The starting design was an antibody Fv with no settled position on its target, a DUF6471 domain-containing protein from Pseudomonadota. All structures and outcomes here were computed, so the rankings reflect predicted interfaces rather than measured affinities.

Target sequence: MNEQTWNQRATNLLKSQMVLAGMSYEELIQRLAAIGVDESYKGIANKINRGTFSFVFFMQCMKALGVNEIRL

Starting design: VH: EVQLVQSGAEVKKPGASVKVSCKASGYSFIPMVIHWVRQAPGQGLEWIGGISIELDDTVYRRKFQGRVTMTADTSTSTVYMELSSLRSEDTAVYYCARAVHRPSKLVWGQGTLVTVSS VL: DVQVTQSPSSLSASVGDRVTITCRSSQSLLFTNGKNGLSWYLHKPGKAPQLLIYEASNRASGVPDRFSGSGSGTDFTLTISSLQPEDFATYYCMQSRYAPLTFGQGTKVEIK

Predicted complex (target, then binder):
């Protein structure tokens, strides 16, 4: 399994949590801002779609979504 | 305000497929997340899956994995749910529903009756 | 899958009665931000389900004050303080904390 396949898995994991939460990029940006994380629409979309975001960023997104448990 | 208008009732034979449409109007389509839920006669409500138009991503309930496909057409602001290999137990009213700002705030379409009979 | 179980499955009541419906979840529906992924819907045959309560206790826009929701974690209650003729319907709770989204089996409120 190559790096691009793992990047796609990371992207899909984050996106599936957003789908479940009914969360748009715009609302995610607002919630991230409320916890001190600044993102632009273009920046967040690119970061998520590349699948190379840090685990810290993933944790920030989970806090913004209110998620404390995920299944791999 | 957002309204969801679904395609009309369908009658299908076992083994066929059905594609139900859900047209959104009144507000921005791209940030919507559309869920599909069904109710078989005399039964409760059952979630099938959801699609995010903005994210271009779907989540399906495990029992429907492999039989359901959800797609969106942004040029017509329409979401589709296709269910294949139909069985009589797939007879139900199928609803589309969108989250309004929050995942627990669903606004529902009027429903589409799909009847599967020999 | 997270099970949500409603009680009772049906009840008979008169206009003006106080009605209480409970919903129990097999897992906590509490998000880390303090909100609960629990909502209540009213459903009449041939019509779309209507949102009543979201996030356990927030009344949706246009929903009369007689509807209220309470509870947190695993135990939730919908209360109709004074039942009206238009309130005879089937009521569902839905959990939206975990995939798959799951509904209670429904509570049918019938006229006595």
């Amino acid at each position: 399994m190559n790096e691009q396949t793992w990047n796609q898995r990371a992207t899909n994991l984050l996106k599936s949590q957003m789908v479940l939460a009914g969360m748009s990029y715009e609302e995610l940006i607002q919630r991230l801002a409320a916890i001190g994380v600044d993102e632009s629409y273009k920046g967040i979309a690119n970061k998520i779609n590349r699948g190379t975001f840090s685990f810290v960023f993933f944790m920030q997104c989970m806090k913004a979504l209110g998620v404390n448990e995920i299944r791999l | 305000e957002v309204q969801l208008v679904q395609s009309g009732a369908e009658v299908k034979k076992p083994g066929a497929s059905v594609k139900v449409s859900c047209k959104a109007s009144g507000y921005s389509f791209i940030p919507m997340v559309i869920h599909w839920v069904r109710q078989a006669p005399g039964q409760g409500l059952e979630w099938i899956g959801g699609i995010s138009i903005e994210l271009d991503d779907t989540v399906y309930r495990r029992k429907f994995q492999g039989r359901v496909t959800m797609t969106a057409d942004t040029s017509t602001s329409t979401v589709y749910m296709e269910l294949s290999s139909l069985r009589s137990e797939d007879t139900a009213v199928y609803y589309c529903a969108r989250a309004v700002h929050r995942p627990s705030k669903l606004v529902w379409g009027q429903g589409t009756l799909v009847t599967v009979s020999s | 899958d997270v099970q949500v179980t409603q009680s009772p499955s049906s009840l008979s009541a008169s206009v003006g009665d106080r009605v209480t419906i409970t919903c129990r979840s097999s897992q906590s529906l509490l998000f880390t931000n303090g909100k609960n992924g629990l909502s209540w819907y009213l459903h009449k045959p041939g019509k779309a389900p209507q949102l009543l309560i979201y996030e356990a206790s927030n009344r949706a826009s246009g929903v009369p004050d007689r509807f209220s929701g309470s509870g947190s974690g695993t135990d939730f209650t919908l209360t109709i303080s004074s039942l009206q003729p238009e309130d005879f319907a089937t009521y569902y709770c839905m959990q939206s904390r975990y995939a798959p989204l799951t509904f209670g089996q429904g509570t049918k409120v019938e006229i006595k």

Numbering is sequential along each chain, not by an antibody scheme. Each variant was made from the baseline, the best design so far, and compared with it.

## Variant 1: heavy-chain Leu55

Heavy-chain Leu55, in CDR-H2, went to Ser. The leucine had no reliable contacts to begin with. Predicted binding was reduced. The Fv's position remained uncertain, so the cost of losing a hydrophobic side chain could not be traced to any contact.

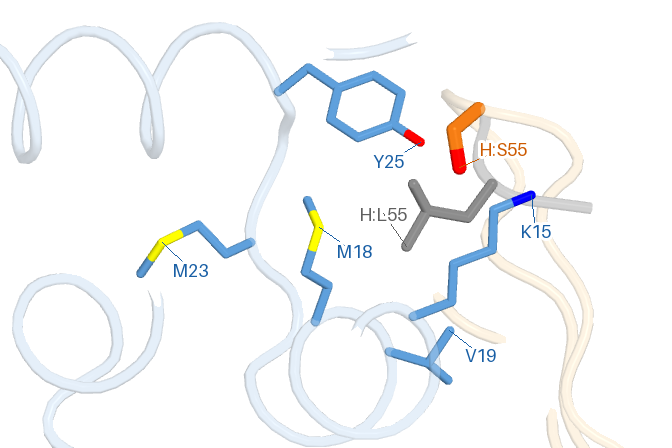
Heavy-chain Leu55 (gray) to Ser (orange), with target Lys15, Met18 and Tyr25 in blue. Each close-up shows one of several predicted models, with close polar atoms joined by dashes; some don't hold up in repeat predictions, and the text doesn't count them.

## Variant 2: heavy-chain Val33

In CDR-H1, heavy-chain Val33, whose partners were also unclear, went to Phe. The variant ranked lower. It found no settled position either. An aromatic ring may have been too bulky here.

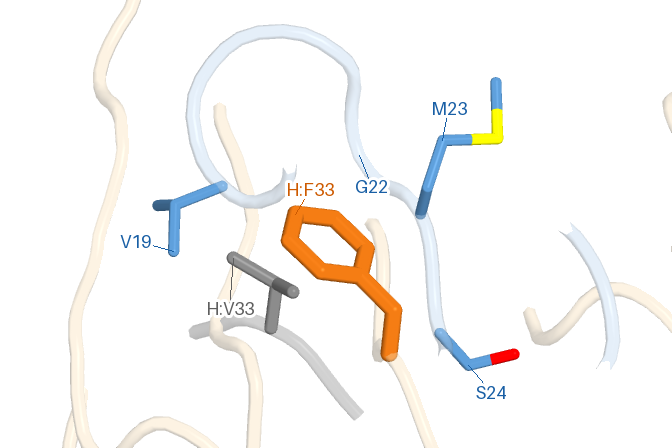
Heavy-chain Val33 to Phe, with target Val19, Gly22 and Met23.

## Variant 3: CDR-H2 and CDR-L1

This variant combined heavy-chain Ile51 to Gly, heavy-chain Leu55 to Val and light-chain Thr32 to Tyr, all at sites without dependable contacts. It was expected to be a weaker binder. The edits trimmed hydrophobic bulk from CDR-H2 and added a ring to CDR-L1, but the complex was too uncertain to show which mattered.

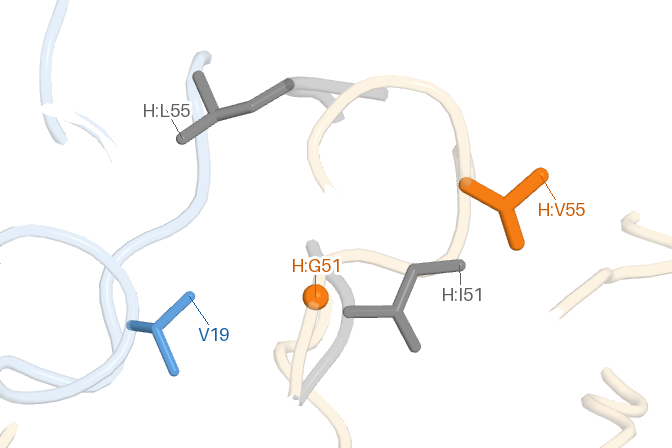
Heavy-chain Leu55 to Val and Ile51 to Gly, with target Val19 and the old binder laid onto the new pose.

## Variant 4: light-chain Asn33

Light-chain Asn33, in CDR-L1 and with no defined partner, went to Glu. Predicted binding was essentially unchanged, and the baseline stayed. The Fv could now be placed, with the glutamate grazing target Arg31. Their charges were complementary, but the contact was perhaps too slight to count.

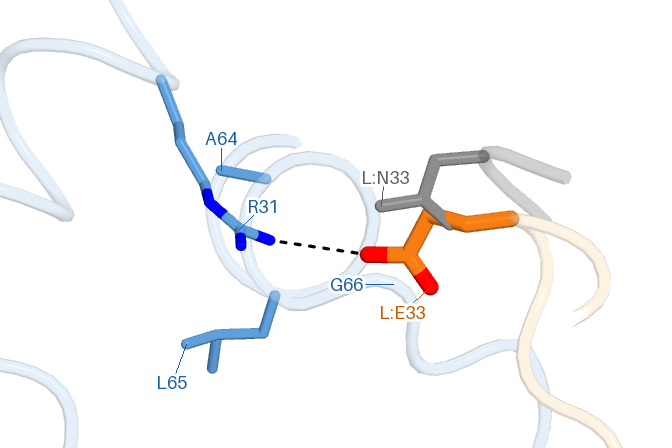
Light-chain Asn33 to Glu, with target Arg31, Leu65 and Gly66.

## Variant 5: heavy-chain Leu55

Heavy-chain Leu55, still without assignable contacts, went to Tyr. The edit was expected to hurt. No clear binding position emerged to explain why a large aromatic side chain, like the small serine, fell short of leucine.

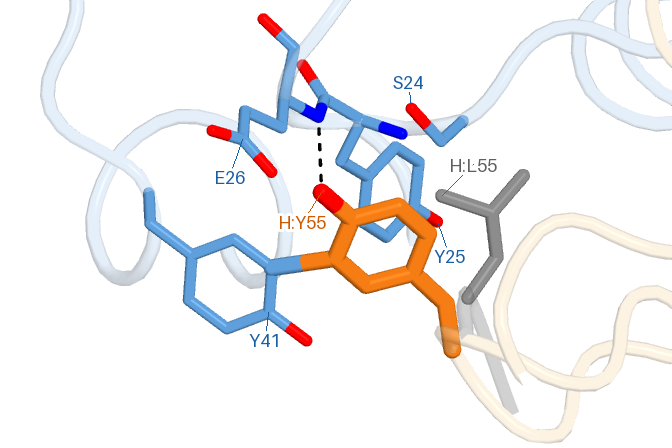
Heavy-chain Leu55 to Tyr, with target Tyr25, Glu26 and Tyr41 and the old binder laid onto the new pose.

## Variant 6: CDR-H2, CDR-H3 and CDR-L3

The edits were heavy-chain Leu55 to Gln, heavy-chain Pro103 to Phe and light-chain Tyr98 to His. None of the old residues had established partners. The combination ranked below the baseline. Its placement was unreliable, leaving the cause open, though every variant that replaced Leu55 had ranked lower.

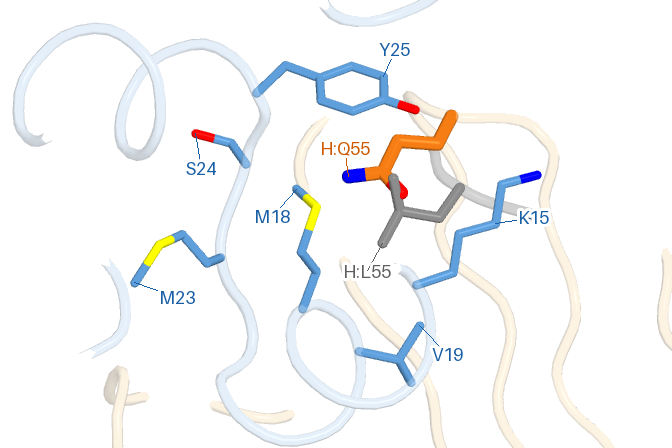
Heavy-chain Leu55 to Gln, with target Lys15, Met18 and Tyr25.

## Variant 7: heavy-chain Asp57

Heavy-chain Asp57, a CDR-H2 residue with undetermined contacts, went to Ser. Predicted binding improved, and this became the baseline. The Fv now took a definite position, with the serine against target Lys15. A small neutral side chain may have suited this version of the loop. Simple charge pairing did not explain it, since aspartate would normally be welcome beside lysine.

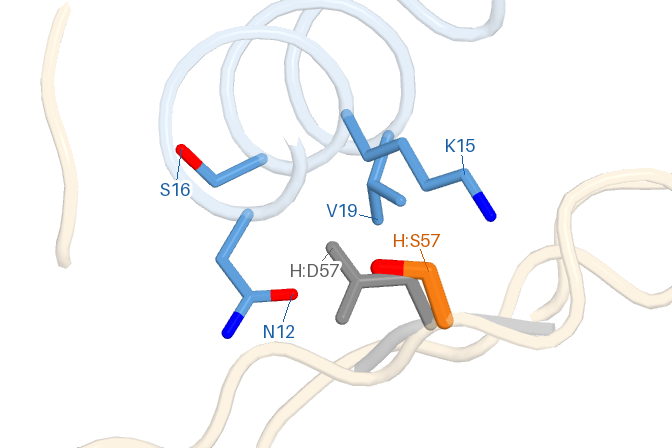
Heavy-chain Asp57 to Ser, with target Asn12, Lys15 and Ser16.

## Variant 8: CDR-H2, CDR-L1 and CDR-L3

Heavy-chain Ser52 went to Thr, light-chain Phe31 to Leu and light-chain Tyr98 to Phe. Ser52 had brushed target Val19, Phe31 had rested on target Gly66, and Tyr98 had lain against target Glu69 and hydrogen-bonded to it.

Predicted binding was sharply reduced. The Fv lost its defined position, although each edit was chemically conservative. Phenylalanine lacks tyrosine's hydroxyl, so losing the bond to target Glu69 may have contributed, but no edit was tested alone.

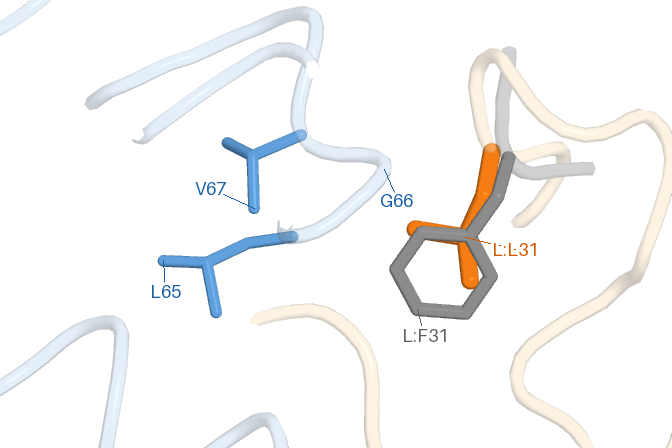
Light-chain Phe31 to Leu, with target Leu65, Gly66 and Val67.

## Variant 9: heavy-chain Glu54

Heavy-chain Glu54, in CDR-H2, went to Tyr. The glutamate had nestled against target Tyr25 and Tyr41, hydrogen-bonding to the backbone of the former and the side chain of the latter. The variant ranked far lower. It could no longer be placed reliably, probably because a bulky phenol could not stand in for a carboxylate as a hydrogen-bond acceptor.

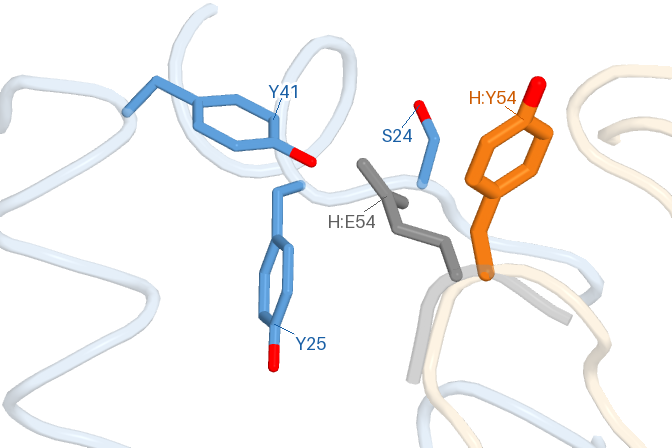
Heavy-chain Glu54 to Tyr, with target Ser24, Tyr25 and Tyr41.

## Variant 10: CDR-H2 and CDR-L1

Heavy-chain Ser52 went to Ala, heavy-chain Glu54 to Asp and light-chain Phe31 to Gly. On the target, the serine had grazed Val19, the glutamate had held Tyr25 and Tyr41, and the phenylalanine had covered Gly66. Together the edits were expected to hurt.

Ala52 settled against target Val19. Asp54 touched target Ser24 and kept the bond to the Tyr25 backbone, but lost Tyr41. Gly31 only skimmed target Gly66 and Asn68, and neighboring light-chain Thr32 lost its hold on Gly66. A new bond from the heavy-chain His101 backbone to target Arg31 apparently did not compensate. The shorter acid and the missing ring were both plausible causes.

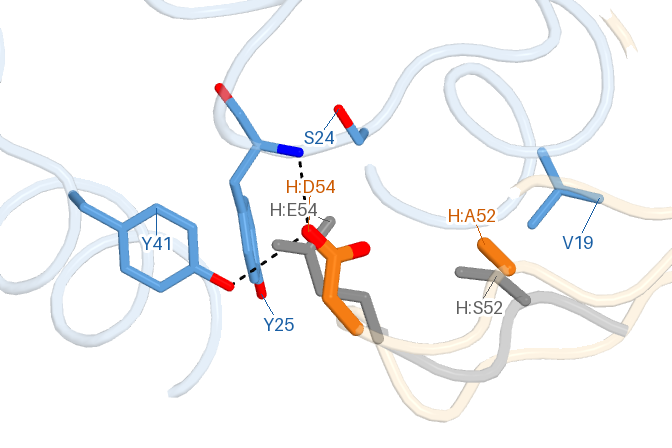
Heavy-chain Glu54 to Asp and Ser52 to Ala, with target Val19, Ser24, Tyr25 and Tyr41.

## Variant 11: light-chain Thr32

Light-chain Thr32, in CDR-L1, went to Leu. The threonine had touched target Gly66 and Asn68, bonding to the Gly66 backbone through both its own backbone and its hydroxyl. The variant ranked about level and was not kept. Leucine preserved the bond between backbones and added contact with target Val67, which may have offset the loss of the hydroxyl.

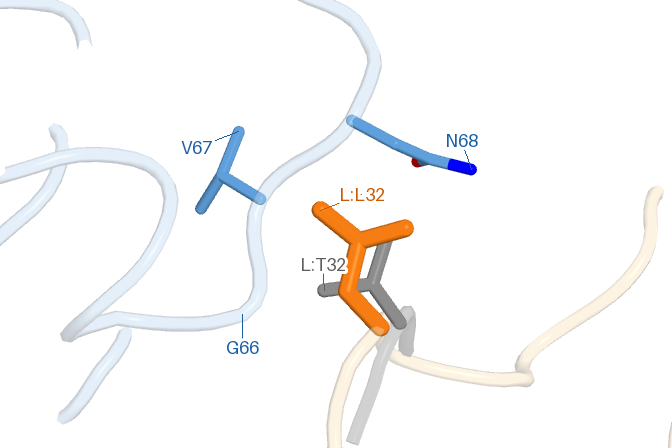
Light-chain Thr32 to Leu, with target Gly66, Val67 and Asn68.

## Variant 12: heavy-chain Pro103

In CDR-H3, heavy-chain Pro103, which sat against target Ala21, went to Tyr. Predicted binding was about the same, so the proline stayed. Tyrosine kept that contact and hydrogen-bonded to target Arg31 and the backbone of target Leu65, while light-chain Thr32 lost its side-chain bond to target Gly66. The gains and losses may have cancelled.

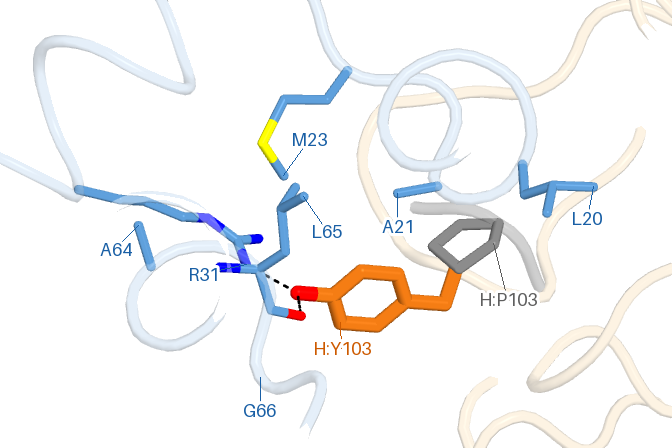
Heavy-chain Pro103 to Tyr, with target Ala21, Arg31 and Leu65.

## Variant 13: heavy-chain Val33

Heavy-chain Val33, now resting on target Val19 and Gly22, went to Tyr. The result was expected to be a weaker binder. Tyrosine retained those partners and reached target Met23 and Ser24, bonding to their backbones. However, heavy-chain Glu54 lost its packing against target Tyr41, and light-chain Thr32 its side-chain bond to target Gly66. Taken with the earlier phenylalanine, this suggested that a ring here disturbed the fit elsewhere.

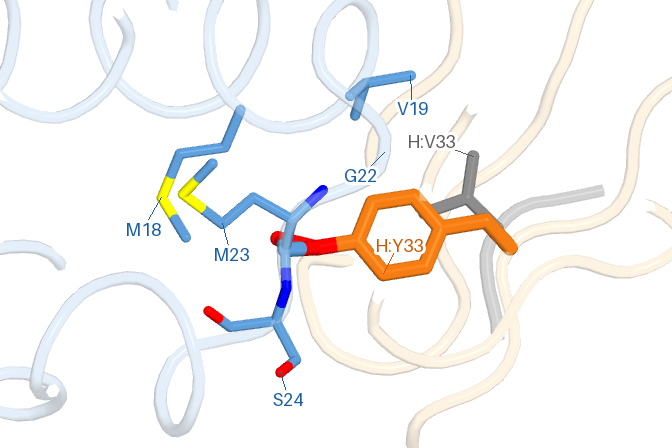
Heavy-chain Val33 to Tyr, with target Val19, Gly22, Met23 and Ser24.

## Variant 14: heavy-chain Glu54

Heavy-chain Glu54, the hydrogen-bonding partner of target Tyr25 and Tyr41, went to Ile. Predicted binding fell steeply. The Fv again had no dependable position, consistent with a need for polar bonds that a hydrocarbon side chain cannot make.

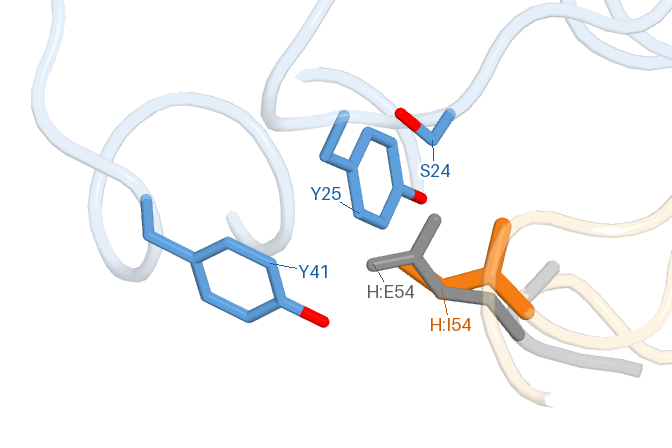
Heavy-chain Glu54 to Ile, with target Tyr25 and Tyr41 and the variant laid onto the earlier design's pose.

## Variant 15: heavy-chain Ile53

Heavy-chain Ile53, in CDR-H2, went to Pro. The isoleucine had made no consistent contact with the target. The variant ranked higher and became the baseline, carrying Pro53 and Ser57. Proline made no lasting contact either, so contacts did not explain the gain. Its ring restricts the backbone and may have steadied the loop next to Glu54.

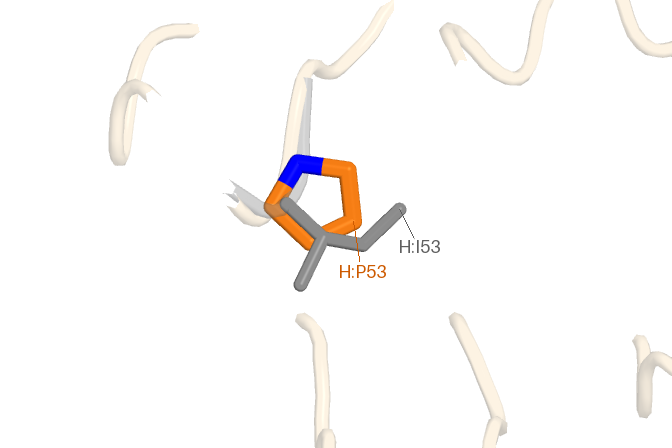
Heavy-chain Ile53 to Pro, with no target residue close enough to be drawn.

## Variant 16: heavy-chain Ser57

Heavy-chain Ser57, which lay against target Lys15, went back to Asp. The edit was expected to hurt badly. Aspartate still touched Lys15, so the contacts offered no clear reason, but the result agreed with the preference for serine in variant 7.

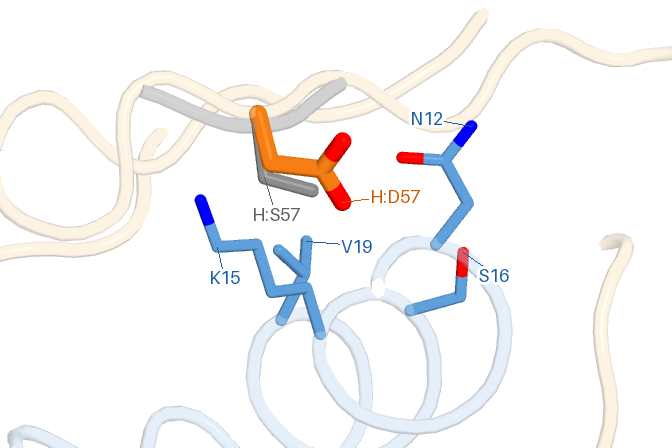
Heavy-chain Ser57 to Asp, with target Asn12, Lys15 and Ser16.

## Variant 17: CDR-H2, CDR-H3 and CDR-L1

The edits were heavy-chain Ser57 to Asp, heavy-chain Lys105 to Phe and light-chain Asn33 to Asp. Of the old residues, only Ser57 had a regular partner, target Lys15. This variant was expected to be a much stronger binder, and all three edits entered the baseline.

Asp57 stayed against target Lys15 and bonded to the target Ser16 backbone. Phe105 had no persistent contact, and Asp33 just reached target Arg31. Elsewhere, heavy-chain His35 gained a bond to the target Val19 backbone and contact with target Leu20, while heavy-chain Arg62 approached the like-charged target Arg71. Heavy-chain Glu54 and Val59 lost contact with target Ser24 and Ser16, respectively, and light-chain Tyr98 lost its bond to target Glu69.

Since Asp57 alone had ranked far lower on the same baseline, the gain depended on one or both accompanying edits. They may have helped reseat the Fv around target Val19 and Leu20.

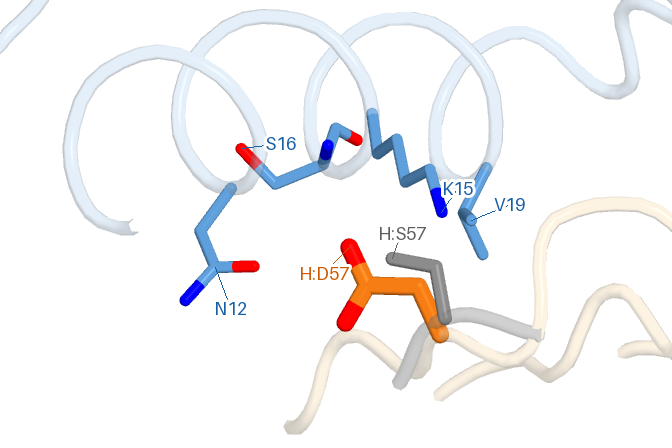
Heavy-chain Ser57 to Asp, with target Lys15, Ser16 and Val19.

## Variant 18: heavy-chain Glu54

On this baseline, heavy-chain Glu54 went to Ile. The glutamate had still been packed against and bonded to target Tyr25 and Tyr41. The variant ranked far lower. This time the Fv kept a defined position, with isoleucine touching only Tyr25 and forming no hydrogen bonds. Hydrophobic contact alone appeared insufficient here.

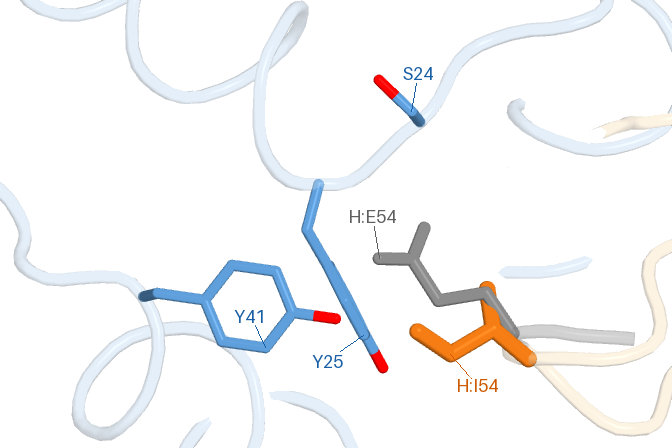
Heavy-chain Glu54 to Ile, with target Ser24, Tyr25 and Tyr41.

## The best design and what the predictions favor

Variant 17 was the best overall, ranking far above the start with a confidently predicted interface. Its net edits were heavy-chain Ile53 to Pro, heavy-chain Lys105 to Phe and light-chain Asn33 to Asp.

Final design: VH: EVQLVQSGAEVKKPGASVKVSCKASGYSFIPMVIHWVRQAPGQGLEWIGGISPELDDTVYRRKFQGRVTMTADTSTSTVYMELSSLRSEDTAVYYCARAVHRPSFLVWGQGTLVTVSS VL: DVQVTQSPSSLSASVGDRVTITCRSSQSLLFTDGKNGLSWYLHKPGKAPQLLIYEASNRASGVPDRFSGSGSGTDFTLTISSLQPEDFATYYCMQSRYAPLTFGQGTKVEIK

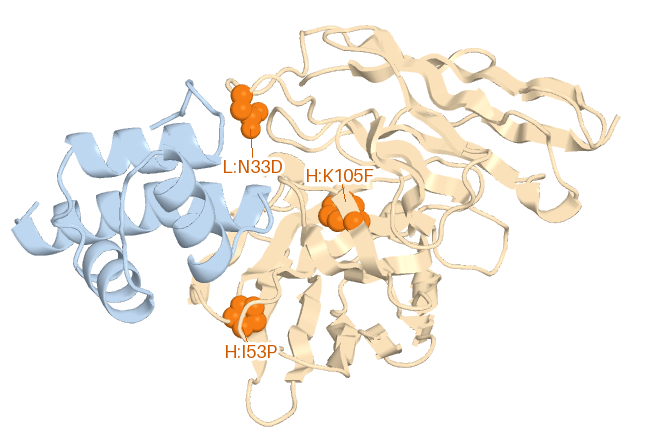
The final complex, with the target pale blue, the binder pale orange and side chains that differ from the start as orange spheres.

The predictions most clearly favor glutamate at heavy-chain 54, an acceptor long enough to reach both the target Tyr25 backbone and target Tyr41. Beside it they favor proline at 53 and leucine at 55, which ended up against target Lys15, Met18 and Tyr25. Heavy-chain 57 depends on context: serine ranked higher in direct comparisons, and aspartate came out ahead only alongside heavy-chain Phe105 and light-chain Asp33.

The target helix around Val19, Leu20 and Ala21 appears to want mostly hydrophobic cover, with hydrogen bonds to its backbone. Heavy-chain Val33, Trp47, Val59 and Pro103 and light-chain Ala99 and Leu101 supplied the cover, while heavy-chain His35 and the Arg102 backbone supplied the bonds. Light-chain Phe31, Thr32 and Arg97 held the target loop from Gly66 to Asn68, with leucine tolerated at 32.

The predictions argue against replacing heavy-chain Glu54 or Leu55, against an aromatic ring at heavy-chain 33 and, less certainly, against shrinking light-chain Phe31. They favor preserving this fit over adding large side chains just to make more contacts.